Substitutions in a minibinder against the flagellar chaperone FliS

The target was FliS from Oceanospirillaceae, a secretion chaperone that holds flagellin before its export. The site was a largely helical surface, with nonpolar side chains set among charged residues and loops. All structures were computed, and every statement about binding is a prediction drawn from a modeled interface, not a measurement.

Target sequence: MSIKAINEYNKVGVKSGVDQATPHRMVQMLLEGALTRIAIAKGHMERNELAQQGEEIGKAITIVGGLQATLDPEKGGDVAGNLDYLYDHIAQGLMQANSESSTDKLDQITNLLIEIKSGWDAIPVEHHQTTALTDEAGG

Starting binder, 83 residues: DDEDEEEIRRARRAWEATGGKSEAAKAAYLRVIARKKLAKELKEFMAAEAISLENLLRFLREDLPDDDAEFAEELRRMLRQQQ

Predicted starting complex, target first:
């Protein structure tokens, strides 16, 4: 099963149902996107392609900043604070990895993002739809 | 739970044993926190509706990096279908 075939199945599901376009899924895809940008940047770094390295790391930093901006600190309390701290550490680490062309630093940041994504992926499906959508529908 | 708390304490003690000076030990500790503590807390985070939908949609509309990656196009398509 190829990545392209998996994406085609997901594309069909998204077009046929609102429930598949949840905030959980959007954040999940952003995490996947950041990891993809970092993997591409690592390849450029290993080939000493500095312009392309910086371009891809910049995209990853932008996505991480977007994830950070989605946090509601009033509703999320300490959890939002922990995520905010982790995302900030990741963004700074990506900038440092780019400045130093350090694959070791890039790998450290990748591993931390993978841990965050693993926790996100493990959220039970009953929590994927927000209560706010339910309340607006007359919940 | 006891197993997760033990792993967190072990990682913290390993970092503290370096006098807080080892970046590798710090990174290992942060990974354990992310894996064990954050994973448990994310259910509460979602239950509290702590994702700002307004900020998420604004980011997807205005700031998502332009590229030819299928994921970026799919995210923008999902955004248009939310209207």
């Amino acid at each position: 099963m190829s990545i392209k075939a998996i994406n085609e199945y997901n594309k069909v599901g998204v077009k046929s149902g609102v429930d598949q376009a949840t905030p959980h899924r959007m954040v999940q895809m952003l995490l996947e996107g950041a990891l993809t940008r970092i993997a591409i940047a690592k390849g450029h770094m290993e080939r000493n392609e500095l312009a392309q390295q910086g371009e891809e790391i910049g995209k990853a930093i932008t996505i991480v900043g977007g994830l950070q901006a989605t946090l509601d600190p009033e509703k999320g309390g300490d959890v939002a604070g922990n995520l905010d701290y982790l995302y900030d550490h990741i963004a700074q680490g990506l900038m440092q990895a780019n400045s130093e062309s350090s694959t070791d630093k890039l790998d450290q940041i990748t591993n931390l993002l993978i841990e965050i994504k693993s926790g996100w992926d493990a959220i039970p499906v009953e929590h994927h739809q927000t209560t706010a959508l339910t309340d607006e529908a007359g919940g | 739970d006891d197993e997760d708390e033990e792993e967190i304490r072990r990682a913290r003690r390993a970092w503290e044993a370096t006098g807080g000076k080892s970046e590798a030990a710090k990174a290992a500790y942060l990974r354990v926190i992310a894996r064990k503590k954050l994973a448990k807390e994310l259910k509460e985070f979602m239950a509290a509706e702590a994702i700002s939908l307004e900020n998420l949609l604004r980011f997807l509309r205005e700031d998502l990096p332009d590229d030819d990656a299928e994921f970026a196009e799919e995210l923008r398509r999902m955004l248009r279908q939310q209207q």

Each design was built on the current lead, initially the starting binder, and compared with it. All substitutions were in the binder, and target residues are marked as such.

1. With K43E+S52D engineered into the binder, the target was predicted to find it a tighter partner. In helix 2, E43 lay against target P124 and H127, as the lysine had. In the following loop, D52 kept the backbone hydrogen bond to target T70 and also packed against that residue, while binder R35 gained a salt bridge to target E115. This comparison could not separate the two substitutions, and both passed into the current lead.

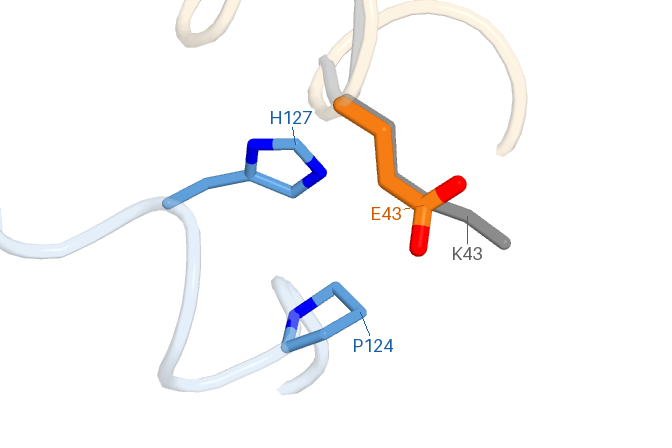
K43E, with the old side chain in gray, the new one in orange, and target P124 and H127 in blue. Only one of the repeated predictions is pictured each time, with dashes for its possible hydrogen bonds; a bond that most other predictions lack is treated as absent in the text.

2. Carrying R31A+K37M, the binder was predicted to bind worse than the current lead. In helix 2, R31 had rested on target N111 and formed a salt bridge with target E115, whereas alanine only grazed target L112. M37 made fuller contact with target N82 than the lysine had. Losing the charge pair may have outweighed that gain, though neither substitution was tried alone. Both were dropped.

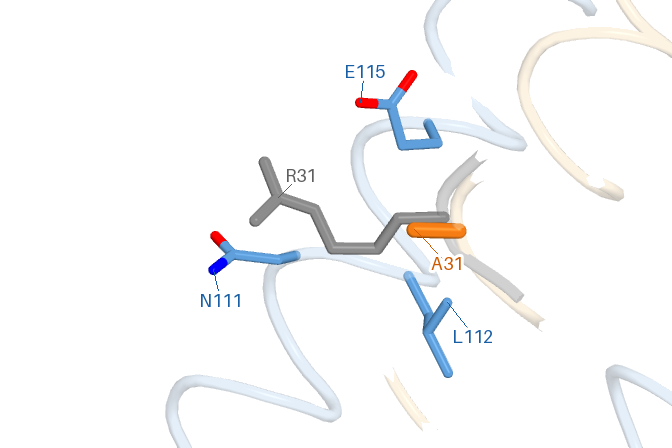
R31A beside target N111, L112 and E115.

3. The F45I+F71L substitutions greatly reduced predicted affinity and were discarded. F45, in helix 2, had filled a pocket of target L71, G76, V79, A80, L83 and W120, of which isoleucine reached only V79 and L83. In helix 4, L71 of the binder kept target M29 but lost target L30, and binder I51 left target P23. The smaller side chains probably left nonpolar surface uncovered, although their shares in the loss were unknown.

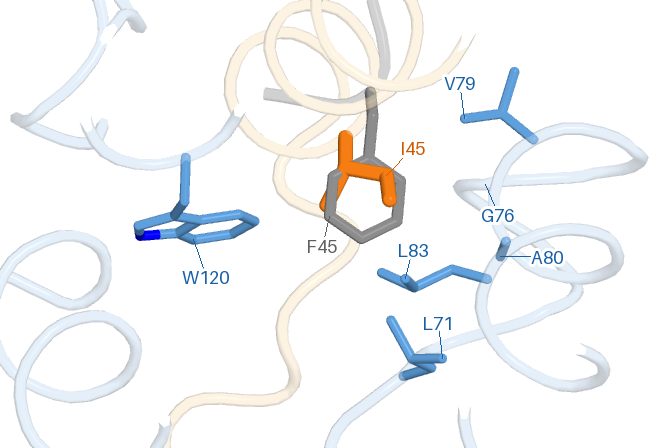
F45I among target L71, G76, V79, A80, L83 and W120.

4. Modeled engagement of the target by the L56Y variant waned. The helix 3 leucine had sat against target P23, M26 and T70. Tyrosine exchanged target P23 for L30 and hydrogen-bonded to the backbone of target M26, but binder L60 lost its hold on target M26 and L30. The larger ring seemed to make its contacts at a neighbor's expense, and leucine stayed.

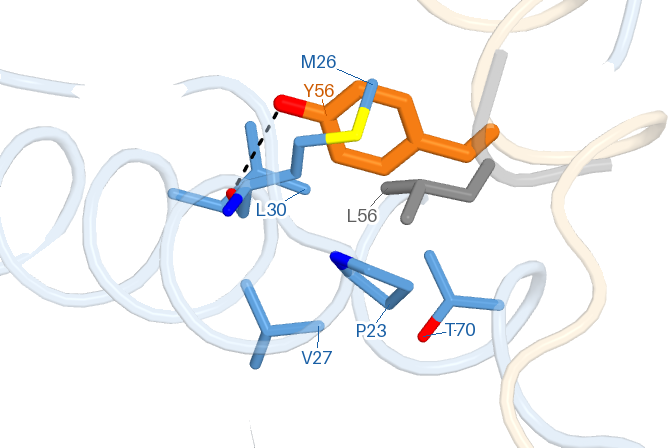
L56Y with target P23, M26, V27, L30 and T70.

5. Once A27Y was introduced, the target was expected to find the binder a tighter partner. Alanine, in helix 2, had scarcely reached target Q108. Tyrosine lay across target Q108 and L112 and hydrogen-bonded to target N111. A ring with a polar tip plausibly suited this partly polar, partly nonpolar patch. The design became the current lead.

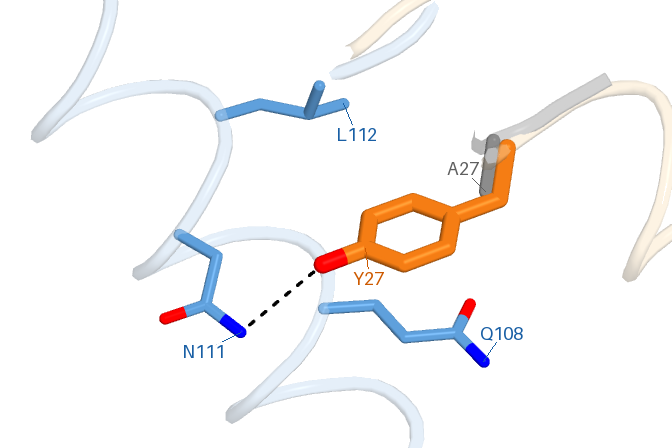
A27Y beside target Q108, N111 and L112.

6. Carrying E49G, the binder was predicted to bind like the current lead. The loop glutamate's hydrogen bond to target T130 disappeared, and glycine merely brushed target K75. Elsewhere, binder D67 gained a salt bridge to target K59 but approached the like charge of target E55. The lost bond appeared to be either minor or compensated. E49 was retained.

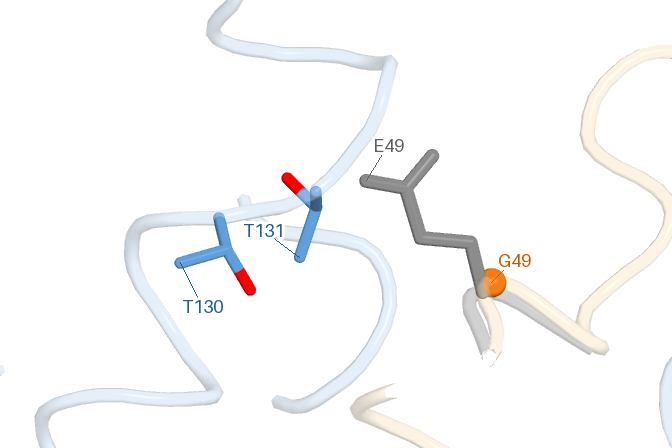
E49G near target T130 and T131.

7. The R77Y substitution was neutral with respect to predicted affinity. Neither side chain at this helix 4 position made lasting contact with the target, which probably explained why exchanging a charge for a ring mattered so little. It was not adopted.

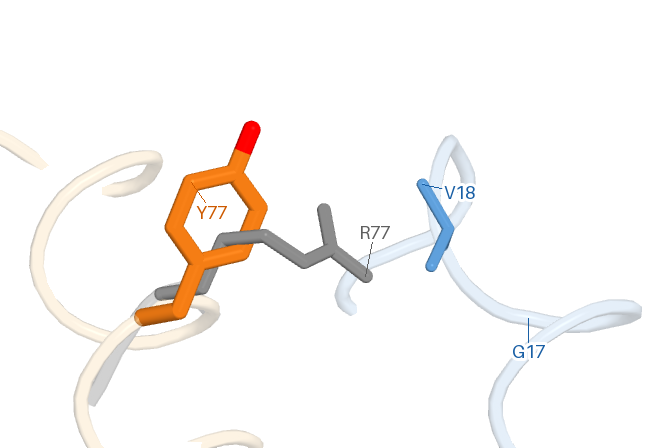
R77Y shown with target G17 and V18.

8. Computed engagement of the target by the L38W variant waned sharply. Tryptophan in helix 2 touched target L83 and L86 just as leucine had, but binder Y27 lost its hydrogen bond to target N111, and binder R31 came off target L112. The bulky ring may have pushed the helix out of place, though the contacts alone did not account for so large a loss. L38 stayed.

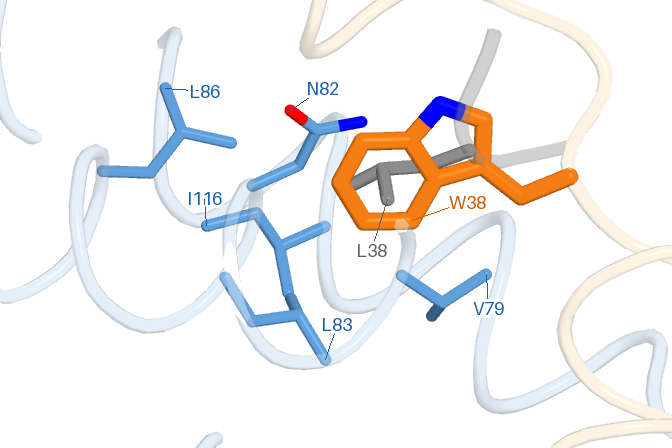
L38W among target V79, N82, L83, L86 and I116.

9. With Q82A built in, the target was predicted to find the binder an essentially unchanged partner. Near the end of helix 4, glutamine had only skimmed target A21 and L133, and alanine was similarly loose against target M26 and L133. There was apparently little to lose, and the current lead stood.

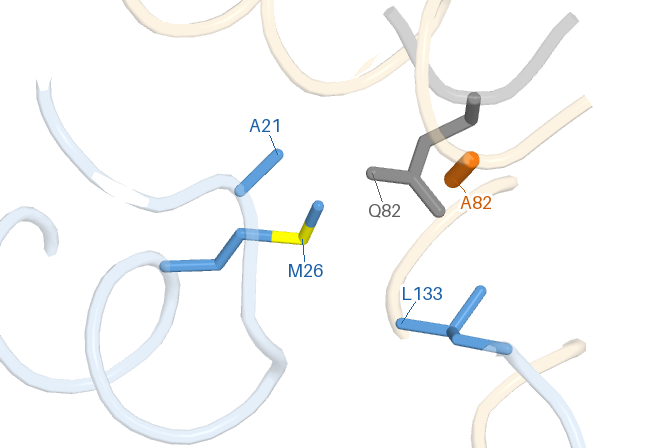
Q82A near target A21, M26 and L133.

10. Carrying Y27R+E74L, the binder was expected to bind worse than the current lead. R27 packed and hydrogen-bonded with target Q108 but gave up the tyrosine's contacts with target N111 and L112. In helix 4, L74 lost the glutamate's contact with target M29 and only grazed target Y9, and binder M78 also left target M29. Either site could have caused the decline, and neither substitution was kept.

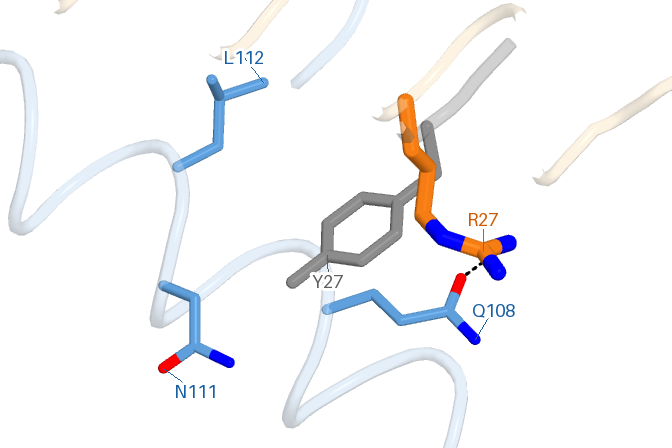
Y27R beside target Q108, N111 and L112.

11. The A34T substitution reduced predicted affinity for the target. The helix 2 alanine had nestled against target L86, whereas threonine met target E115 and I116 instead. A branched, polar side chain may have fitted poorly where the helices came close, and threonine also favors helix less than alanine does. A34 was retained.

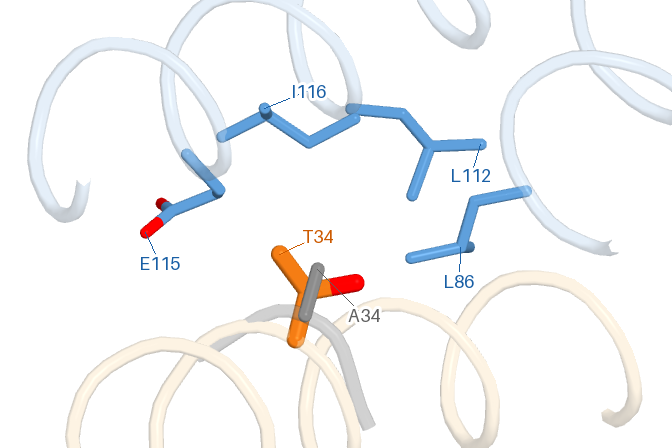
A34T among target L86, L112, E115 and I116.

12. Predicted engagement of the target by the F45W+E49Y variant fell steeply. Neither new side chain could be placed reliably, so it was unclear what replaced the packing of F45 in its pocket or the hydrogen bond from E49 to target T130. Tryptophan may have been too large for the pocket, but a cost from tyrosine could not be excluded. The pair was discarded.

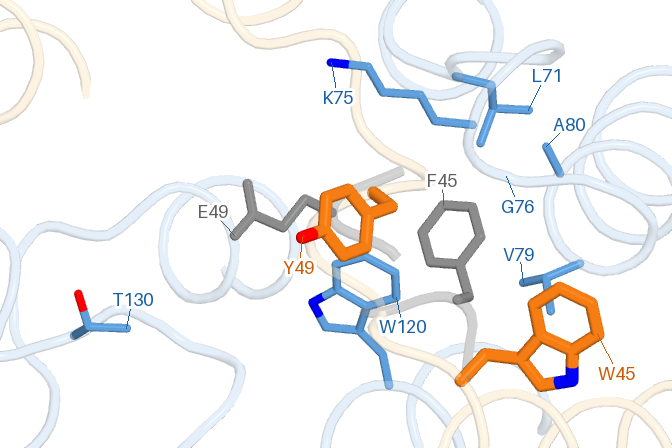
F45W+E49Y with target L71, K75, G76, V79, A80, W120 and T130.

13. With E43K restoring the original lysine, the target was expected to find the binder much the same partner. Lysine still lay on target P124 and H127. It lacked the glutamate's hydrogen bond to target H127, but also avoided the like-charge approach to target E126, so the effects may have canceled. This suggested that S52D had supplied the gain in design 1, although Y27 was now present too. The current lead kept E43.

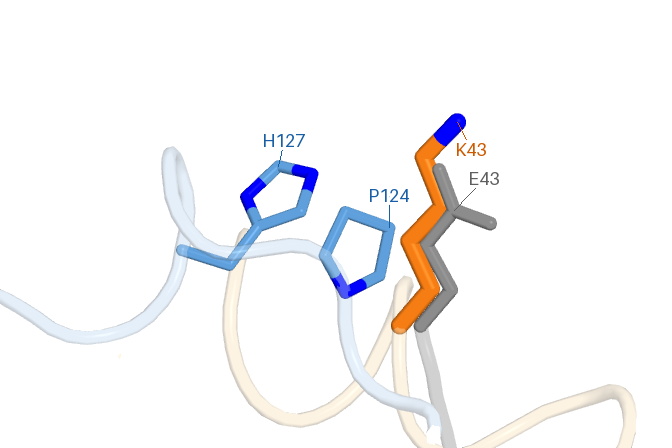
E43K beside target P124 and H127.

14. Carrying L79A, the binder was predicted to bind better than the current lead, and replaced it. The helix 4 leucine had made no persistent target contact, and alanine only just reached target M26, so local contacts did not explain the gain. Binder D67 acquired packing and a salt bridge with target K59, while nearing the negative charge of target E56. Removing bulk may have let this end of the binder settle differently.

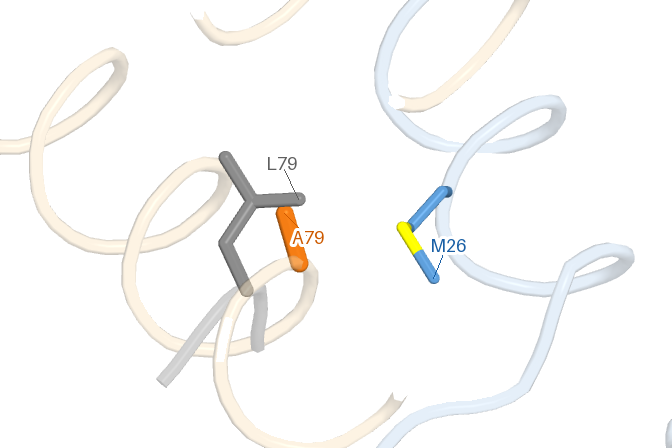
L79A near target M26.

15. The A39L+L64P substitutions greatly reduced modeled affinity and were dropped. In helix 2, L39 touched target G119 as lightly as alanine had. In the loop before helix 4, P64 lost the leucine's faint contact with target L30, and binder L75 came away from target M26. These small changes did not explain the large loss. Proline might have distorted the loop, or leucine might have crowded position 39.

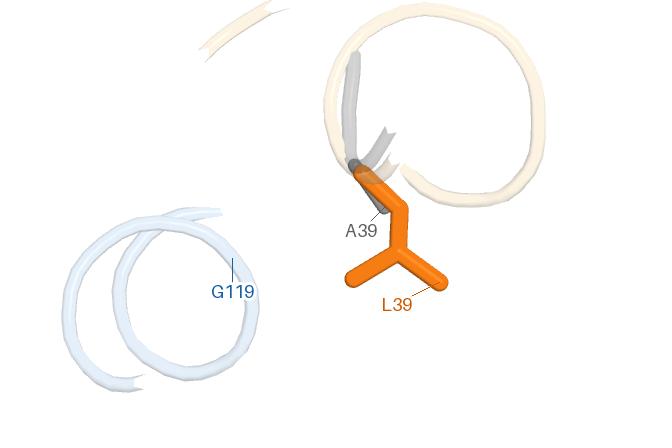
A39L beside target G119.

16. Modeled engagement of the target by the I51V variant persisted about unchanged. The shorter loop side chain kept target W120 but lost target P23, and binder D52 drew near the like charge of target D72. Valine seemed to preserve enough nonpolar contact, but offered no advantage, and I51 stayed.

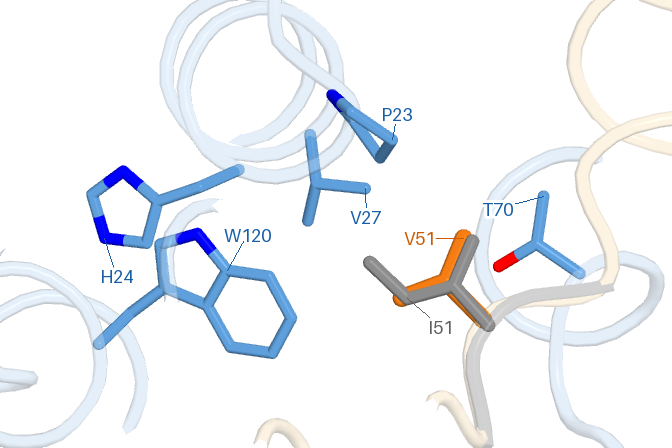
I51V among target P23, H24, V27, T70 and W120.

17. With E49Q engineered in, the target was predicted to find the binder neither a tighter nor a looser partner. Glutamine kept a hydrogen bond to target T131 but lost the glutamate's bond to that residue's backbone, while binder M46 gained contact with target H128. As with E49G, the negative charge appeared dispensable. The substitution was not adopted.

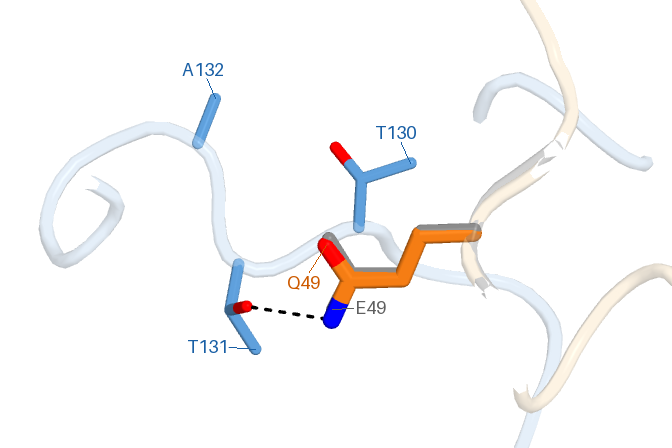
E49Q near target T130, T131 and A132.

The best binder overall was design 14, which carried A27Y+K43E+S52D+L79A. It was predicted to bind far better than the starting binder, and its interface was modeled with confidence.

Final sequence: DDEDEEEIRRARRAWEATGGKSEAAKYAYLRVIARKKLAKELEEFMAAEAIDLENLLRFLREDLPDDDAEFAEELRRMARQQQ

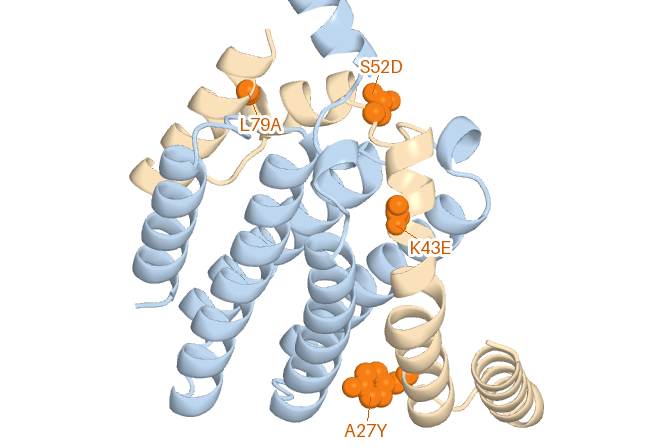
The final complex, with the target in pale blue, the binder in pale orange, and side chains that differ from the start as orange spheres.

The predictions favored a binder whose helix 2 fitted closely against the target's nonpolar surface. F45 filled the pocket around target V79, L83 and W120, supported by binder L38, L42 and M46. Size appeared to matter, since alanine was preferred to threonine at 34 and leucine to tryptophan at 38. Tyrosine at 27 suited the mixed patch at target Q108, N111 and L112, and R31 paired with target E115. A second nonpolar group, binder L56, F59, L60, F71, L75 and M78, covered the area around target M26, M29 and L30. In the loops, binder A50 and D52 made backbone hydrogen bonds, with aspartate probably preferred to serine at 52, and D67 paired with target R37 and K59. Alanine was favored over leucine at 79, while binder positions 43, 49, 51, 77 and 82 tolerated the single substitutions tried.

The predictions argued against added bulk at binder positions 34, 38 and 56. On the less certain evidence of paired substitutions, they also argued against resizing F45, removing Y27 or R31, and combining leucine at 39 with proline at 64.